A binder for this site has to cover exposed leucine, alanine and proline side chains while fitting among the acids and arginines around them. Burying greasy surface pays, but burying a charge without a partner costs. The target is an HTH arsR-type domain-containing protein from Candidatus Bipolaricaulota, and the binder is a nanobody. Nothing here was measured: both structures and outcomes came from a model that predicts protein structure.

Target sequence: MTVEMDRASGYTSVVERGVMELAKACSALGNAERVRIISYLLARRGSHCGQIAGALGMSSSAFSYHLRLLEEAGLVKRNRNGRLHCLSLTPALEDLLSVGVRRTLAKEGTRWTRKSNAR

Starting nanobody: EVQLAESGGGLVEPGGSLRLSCAASGRVEGIGKMGWGRQAPGKQRELVATISYLGFTTYVDSVKGRFTISRDNAKNTVYLQMNSLKPEDTAVYYCNAILSRFVSGSLESWGQGTQVTVSS

This is the structural model for those sequences.
Amino acid sequence: MTVEMDRASGYTSVVERGVMELAKACSALGNAERVRIISYLLARRGSHCGQIAGALGMSSSAFSYHLRLLEEAGLVKRNRNGRLHCLSLTPALEDLLSVGVRRTLAKEGTRWTRKSNAR
Amino acid sequence: EVQLAESGGGLVEPGGSLRLSCAASGRVEGIGKMGWGRQAPGKQRELVATISYLGFTTYVDSVKGRFTISRDNAKNTVYLQMNSLKPEDTAVYYCNAILSRFVSGSLESWGQGTQVTVSS
């Protein structure tokens, strides 16, 4: 949905849309379980779909709920490969978090990806 | 490898308008910030406008209020609406994209450019 206040400039509607998208993305990151999902994806960007919930100790329903919120906020995309769902991060994360924070979260995420690799 | 293809340049009278487009192809999944630079004859290339993945924009002072950058993330395309064009806006306009590396340094890509000429 686009807010248009002045077609001649378009300036206000572009700024308003960016603020709304930022707020939505920040809200999606305002939950520890969703930050753990992001951390996992930063550590394991070659996707192995379907194991993240188990690695993080989430039920399937809780994971689906959190994933939906991340996807709706534009932070995560699904890549379909047959019946498997592969997840990837979007560059929206770089609008929100510095490279230093992203590196720290990736390091935290390796703790969970090592457990999932045991299979 | 991202390929950037600009279009929409041309000749226009002062006060006129043009809309530039730039479509990205190739490994587009990591494209974060996009933008437009321009280079007038005998001058250095300058960034004119940028737009982040979430839609935050910047503009050089000389184009504020006249130029509007926008993007369509589903199409990996960035646009520059240029209104109230002046002879000083005459330049080759280059599309720019920053490829996200998440935990590494970013990579920058530029298009081949499209000529914009504003003259009587």

Residues are numbered sequentially along each chain, without an antibody scheme. The nanobody began with two loops on the target. In CDR2, Ser52, Tyr53 and Leu54 gathered around the target's Asp95, and Phe56 lay against a neighbouring helix. In CDR3, Ser100, Phe102 and Val103 reached from the target's Pro91 and Glu94 to its Arg103. A script chose the swaps, applying each set to the best nanobody so far, the working design.

Round 1 combined Gly32Asp, Tyr53Arg and Phe102Ser, and predicted binding was sharply reduced. Gly32, in CDR1, had only grazed the target, but Tyr53 had covered the target's Thr90, Pro91 and Ala92, and Phe102 its Leu42, Leu89 and Thr90. The variant could not be placed reliably, perhaps because both aromatic rings were gone. It was discarded.

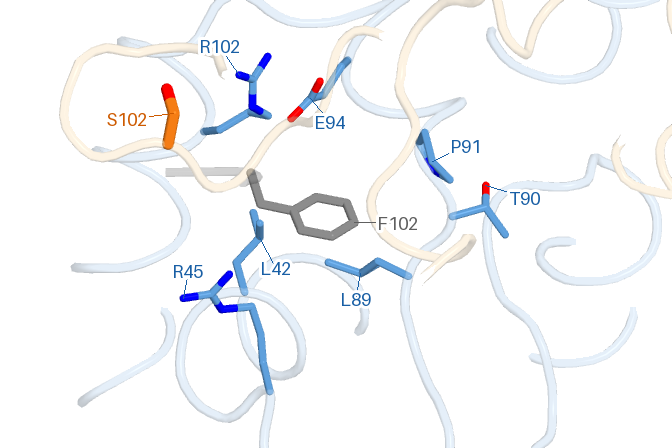
Phe102Ser laid onto the earlier pose near the target's Leu42, Leu89 and Thr90, with the old side chain gray, the new one orange and target residues blue. Here and below, any dashes link polar atoms that lie close in one sampled model; the discussion ignores those that don't recur across predictions.

Round 2 brought Glu29Leu and Thr57Tyr, leaving predicted binding essentially unchanged. The CDR2 tyrosine reached the target's Val14 and Val15, while the CDR1 leucine found no lasting partner. Extra contact at the edge brought no net benefit, and the working design stood.

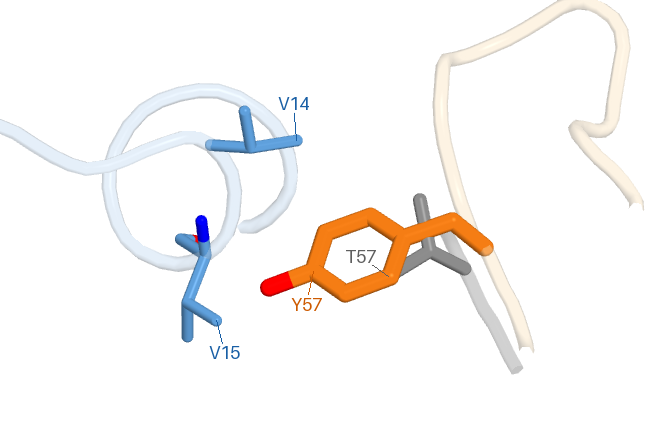
Thr57Tyr beside the target's Val14 and Val15.

With Ile31Val, Ser100Ala and Ser106Asp in round 3, predicted binding was improved. Ala100 stayed against the target's Pro91 and Glu94 but lost serine's hydrogen bond, while Asp106 put a like charge near Glu94 and Val31 remained peripheral. None of that obviously helps. However, Phe102 gained contact with the target's Pro91, Leu93 and Glu94, so CDR3 may have seated better. All three swaps were kept.

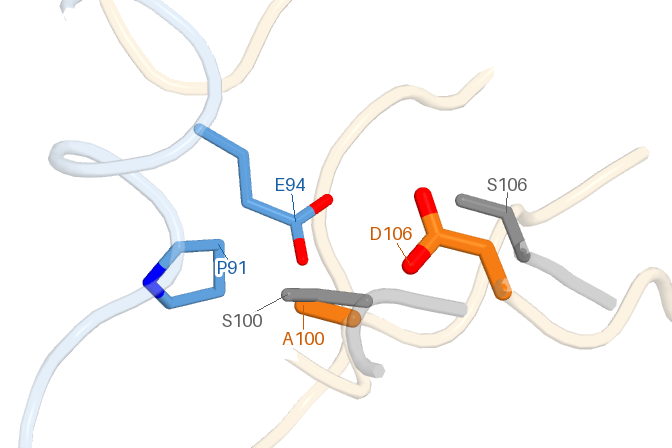
Ser100Ala and Ser106Asp with the target's Pro91 and Glu94.

In round 4, Tyr53Arg, Leu54Tyr and Val103Gln underperformed badly in silico and were dropped. No dependable complex emerged. Besides removing the Tyr53 ring, the set put a bulkier residue where Leu54 had fitted among the target's Leu22, Ala92, Asp95 and Leu96, and a polar one where Val103 had met its arginines. Any of these could have contributed.

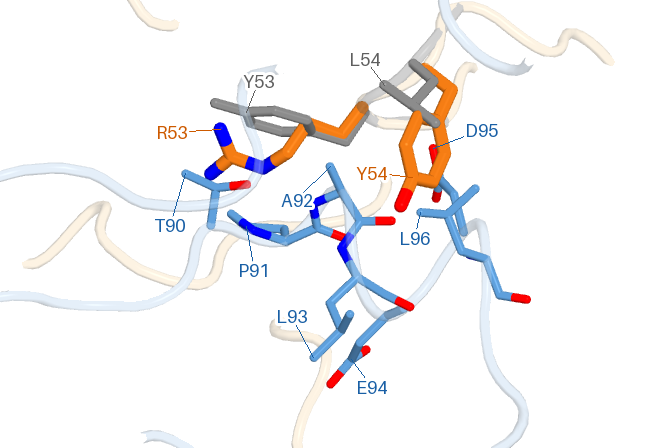
Leu54Tyr and Tyr53Arg laid onto the earlier pose along the target's Thr90 to Leu96.

Ser52Asn and Phe56Arg, in round 5, were predicted to impair binding severely. Ser52 had hydrogen-bonded to the target's Asp95, and Phe56 had rested on its Gly18 and Leu22, a patch offering little to a charged side chain. With the variant's position uncertain, that mismatch is only a possible cause. Neither swap advanced.

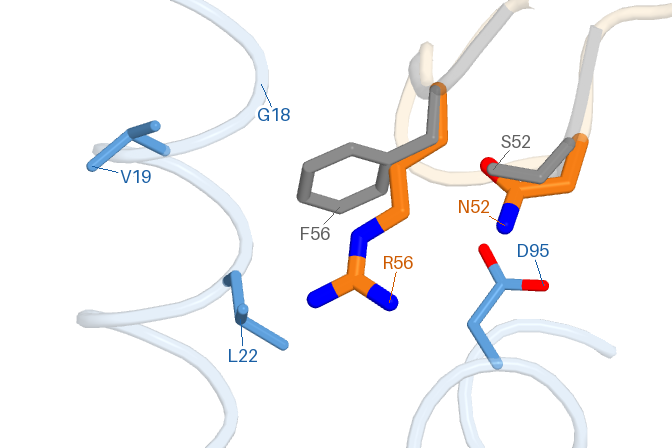
Phe56Arg and Ser52Asn laid onto the earlier pose by the target's Gly18, Val19, Leu22 and Asp95.

Round 6 paired Phe56Leu with Arg101Glu, and predicted affinity was higher. Leu56 held the target's Gly18 and Leu22 and added Val19, suggesting a closer fit to the helix, although Leu54 slipped off the target's Leu96. Glu101, in CDR3, preserved a backbone hydrogen bond to the target's Glu94 despite the reversed charge. Either swap might explain the gain, and both joined the working design.

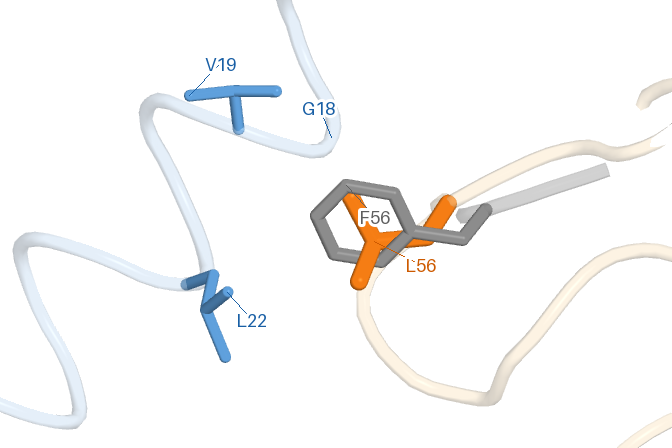
Phe56Leu against the target's Gly18, Val19 and Leu22.

Val31Ile, Tyr53Leu and Leu56Ile made up round 7, where predicted affinity was much lower. Position 31 stayed marginal, but Leu53 lost the target's Thr90 and the backbone hydrogen bond to its Asp95. Ile56 retained only the target's Leu22, and Leu54 lost its touch on Glu21. The side chains were still hydrophobic, so shape probably mattered. The set was rejected.

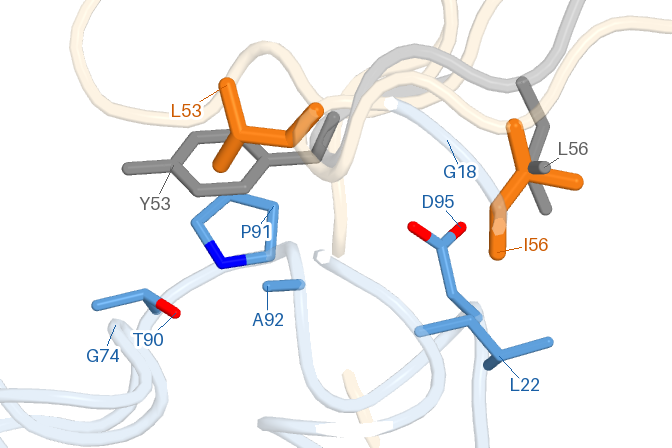
Tyr53Leu and Leu56Ile with target residues including Gly18, Leu22, Thr90 and Asp95.

Round 8, with Tyr53Gln and Leu54Val, also underperformed heavily in silico and was set aside. Both residues kept their backbone hydrogen bonds to the target's Asp95, but Gln53 no longer reached its Thr90, and the shorter Val54 missed its Ala92. Backbone bonding apparently could not make up for thinner packing.

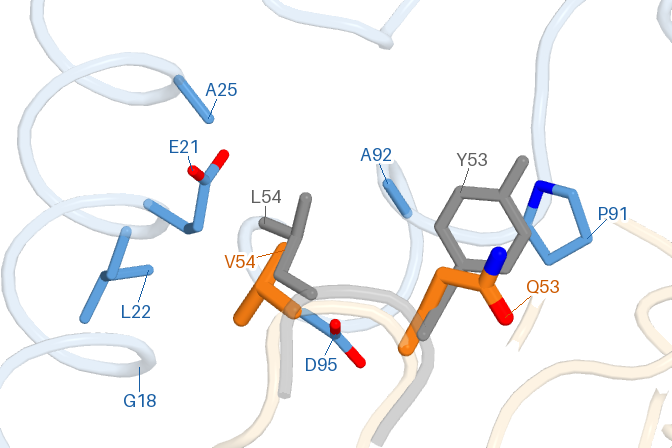
Leu54Val and Tyr53Gln near the target's Leu22, Pro91, Ala92 and Asp95.

For Ser52Tyr, Tyr53Arg and Phe102Leu in round 9, predicted binding was greatly reduced, and the working design stayed. The model found no convincing arrangement. Tyrosine may have crowded the space where Ser52 met the target's Asp95, while the rings covering the target's Thr90 and Pro91 were again removed.

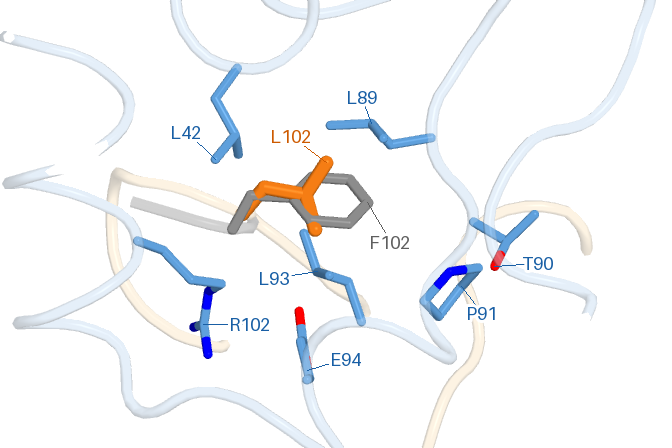
Phe102Leu among the target's Leu42, Leu89, Thr90, Pro91 and Leu93.

Round 10 introduced Gly30Asn, Ser52Asn and Gly105Glu, which outperformed the working design in silico and were carried forward. Asn52 leaned against the target's Asp95 instead of hydrogen-bonding to it, while Asn30 in CDR1 and Glu105 in CDR3 only brushed the surface. Leu54 gained the target's Ala25 and Leu96, a plausible benefit, though Phe102 lost its Leu42. Since Asn52 was tolerated here, Arg56 looks the likelier problem in round 5.

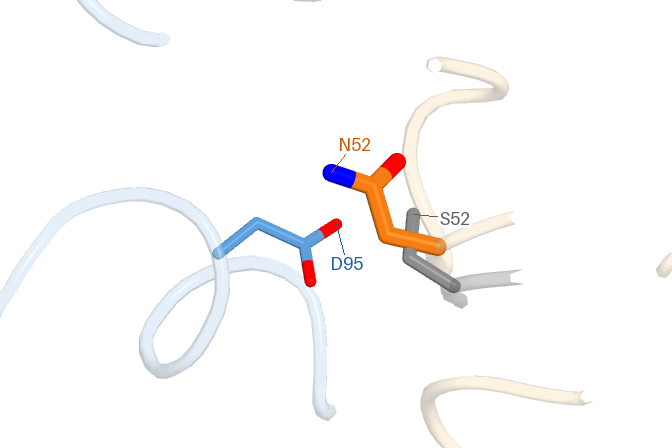
Ser52Asn next to the target's Asp95.

Tyr53Trp, Leu56Asp and Asp106Gln followed in round 11, and predicted affinity was far lower. No trustworthy placement was found. Aspartate would suit the nonpolar patch of the target's Gly18, Val19 and Leu22 poorly, and tryptophan may have been too large for the space Tyr53 filled. Removing the like charge near the target's Glu94 did not rescue the set, which was dropped.

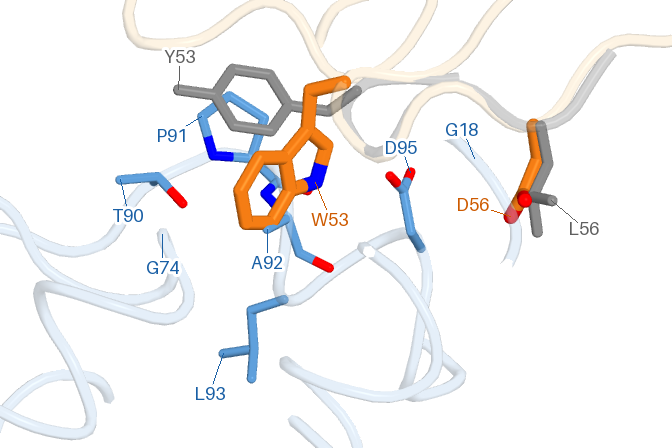
Tyr53Trp and Leu56Asp laid onto the earlier pose near the target's Gly18, Thr90, Pro91 and Asp95.

In round 12, Leu54Met, Val103Gln and Asp106Glu were predicted to impair binding and were not kept. Methionine preserved most of leucine's contacts but missed the target's Ala25. Gln103 traded packing against the target's Arg103 for contact with its Ala106 and a hydrogen bond to its Leu42 backbone. Glu106 remained near the target's Glu94. The new contacts seemingly did not repay the lost ones.

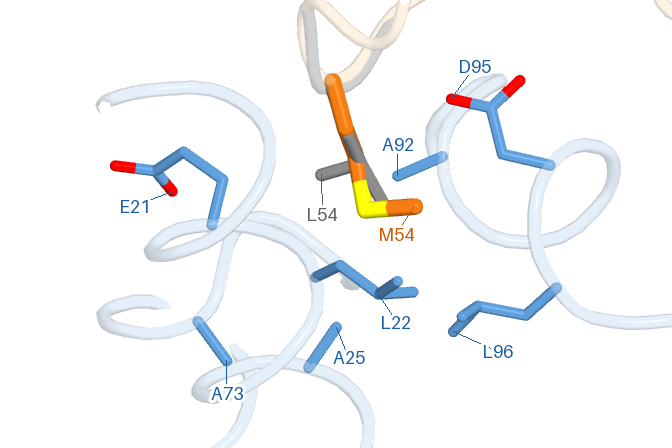
Leu54Met among the target's Glu21, Leu22, Ala25, Ala92, Asp95 and Leu96.

Round 13 changed adjacent CDR2 residues with Asn52His, Tyr53Ile and Leu54Asn, and predicted binding was drastically reduced. The variant had no credible docked position and was discarded. All three original residues had met the target's Asp95, and the polar Asn54 was probably a poor match for the target's Leu22 and Leu96.

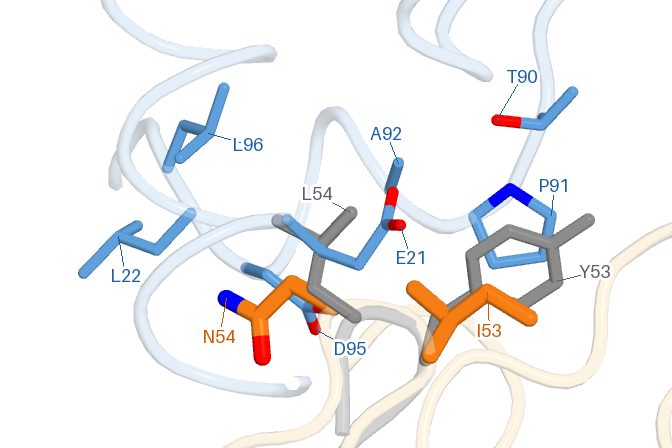
Leu54Asn and Tyr53Ile laid onto the earlier pose by the target's Leu22, Pro91, Asp95 and Leu96.

Asn52Ser, Leu54Val and Asp106Met underperformed by a wide margin in silico in round 14 and went no further. Ser52 restored the hydrogen bond to the target's Asp95, and Met106 removed the like charge beside its Glu94. Both sound helpful, which casts suspicion on Val54, now out of reach of the target's Ala25 and Leu96.

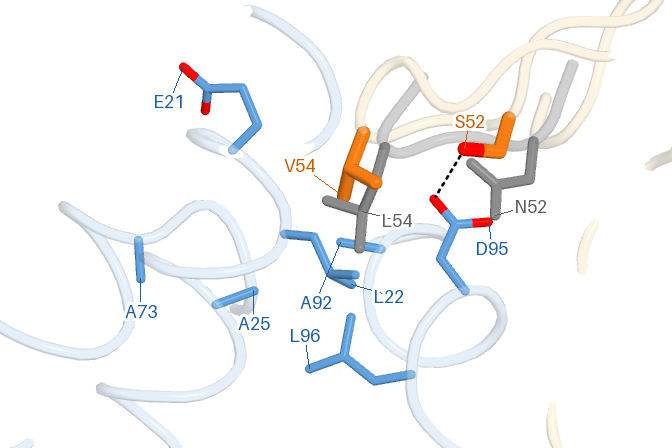
Leu54Val and Asn52Ser near the target's Leu22, Ala25, Asp95 and Leu96.

Round 15 tried Leu54Glu, Glu101Asp and Asp106Gly, for which predicted affinity was much lower. The complex could not be modelled with confidence. A glutamate at 54 would sit between the target's acidic Glu21 and Asp95, so repulsion is plausible, though the CDR3 swaps cannot be cleared. The working design remained.

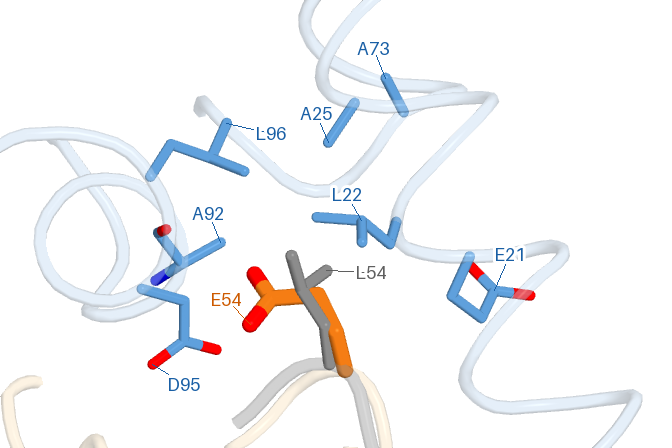
Leu54Glu laid onto the earlier pose near the target's Glu21, Leu22, Asp95 and Leu96.

With Leu54Met and Leu56Gln in round 16, predicted binding was reduced, and both were rejected. Met54 again missed the target's Ala25, and Gln56 made no stable contact where leucine had covered the helix. Phe102 picked up the target's Leu93, apparently too little compensation.

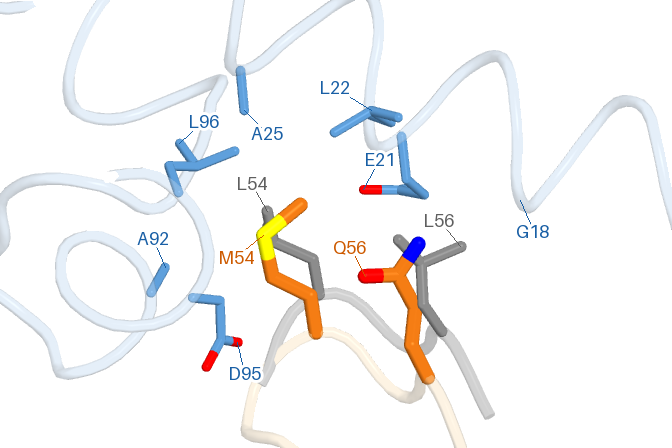
Leu54Met and Leu56Gln by the target's Gly18, Leu22, Ala25 and Leu96.

Round 17's Asn52His, Ala100Tyr and Phe102Lys were predicted to impair binding greatly, and none was kept. Yet polar contacts multiplied: His52 hydrogen-bonded to the target's Asp95, Lys102 to the backbone of its Leu41, Arg44 and Gly46, and Asp106 formed a salt bridge with its Arg102, which Tyr100 also touched. Meanwhile, position 102 left the target's Leu89 and Thr90, Leu54 lost Ala25 and Leu96, and the backbone bonds to Glu94 vanished. Those losses probably outweighed the gains.

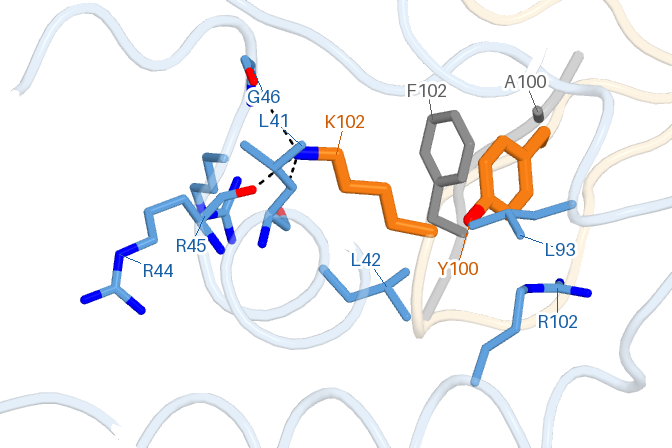
Phe102Lys and Ala100Tyr with the target's Leu41, Arg44, Gly46 and Arg102.

Glu29Asp, Glu101Asp and Asp106His, in round 18, underperformed in silico and were not adopted. Asp29 made a salt bridge with the target's Lys77, Asp101 kept the backbone bond to its Glu94, His106 had no persistent contact, and Phe102 regained the target's Leu42. These contacts do not explain the decline.

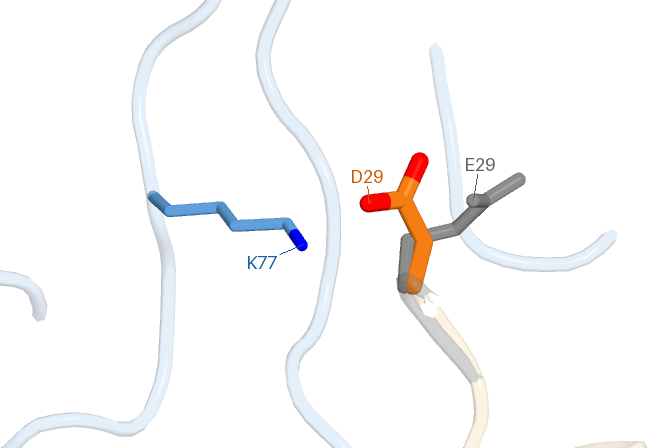
Glu29Asp beside the target's Lys77.

The best design was therefore the one from round 10, carrying Gly30Asn, Ile31Val, Ser52Asn, Phe56Leu, Ser100Ala, Arg101Glu, Gly105Glu and Ser106Asp. Its interface was modelled with confidence, and it far outperformed the starting nanobody in silico.

Final nanobody: EVQLAESGGGLVEPGGSLRLSCAASGRVENVGKMGWGRQAPGKQRELVATINYLGLTTYVDSVKGRFTISRDNAKNTVYLQMNSLKPEDTAVYYCNAILAEFVSEDLESWGQGTQVTVSS

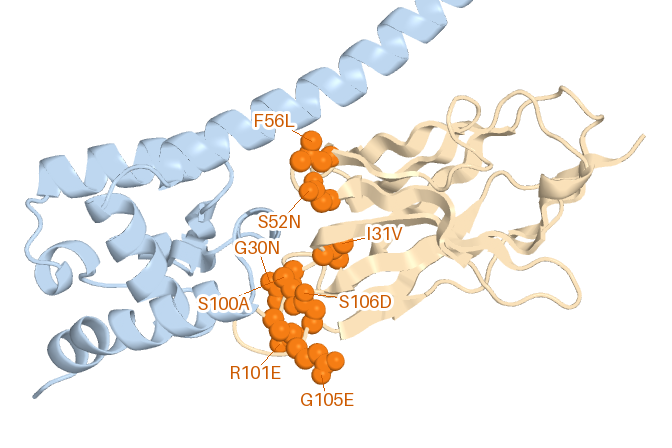
The final complex, with the target pale blue, the nanobody pale orange and side chains that differ from the start as orange spheres.

Because swaps always came in groups, the lessons for individual positions are inferences. The predictions favor a closely fitted hydrophobic CDR2: Tyr53 over the target's Thr90 to Ala92, Leu54 reaching its Leu22, Ala25 and Leu96, and Leu56 along its Gly18, Val19 and Leu22. The backbones of 53 and 54 hydrogen-bond to the target's Asp95, with a compact polar residue, asparagine or serine, beside them at 52.

In CDR3, the predictions favor a small residue at 100, Phe102 against the target's Leu89 and Thr90, and Val103 against its Arg103, supported by backbone bonds to the target's Glu94, Arg102 and Arg103. They argue against charged or polar replacements at 53, 54, 56 and 102, against shortening Leu54, and against trading this packing for additional hydrogen bonds or salt bridges.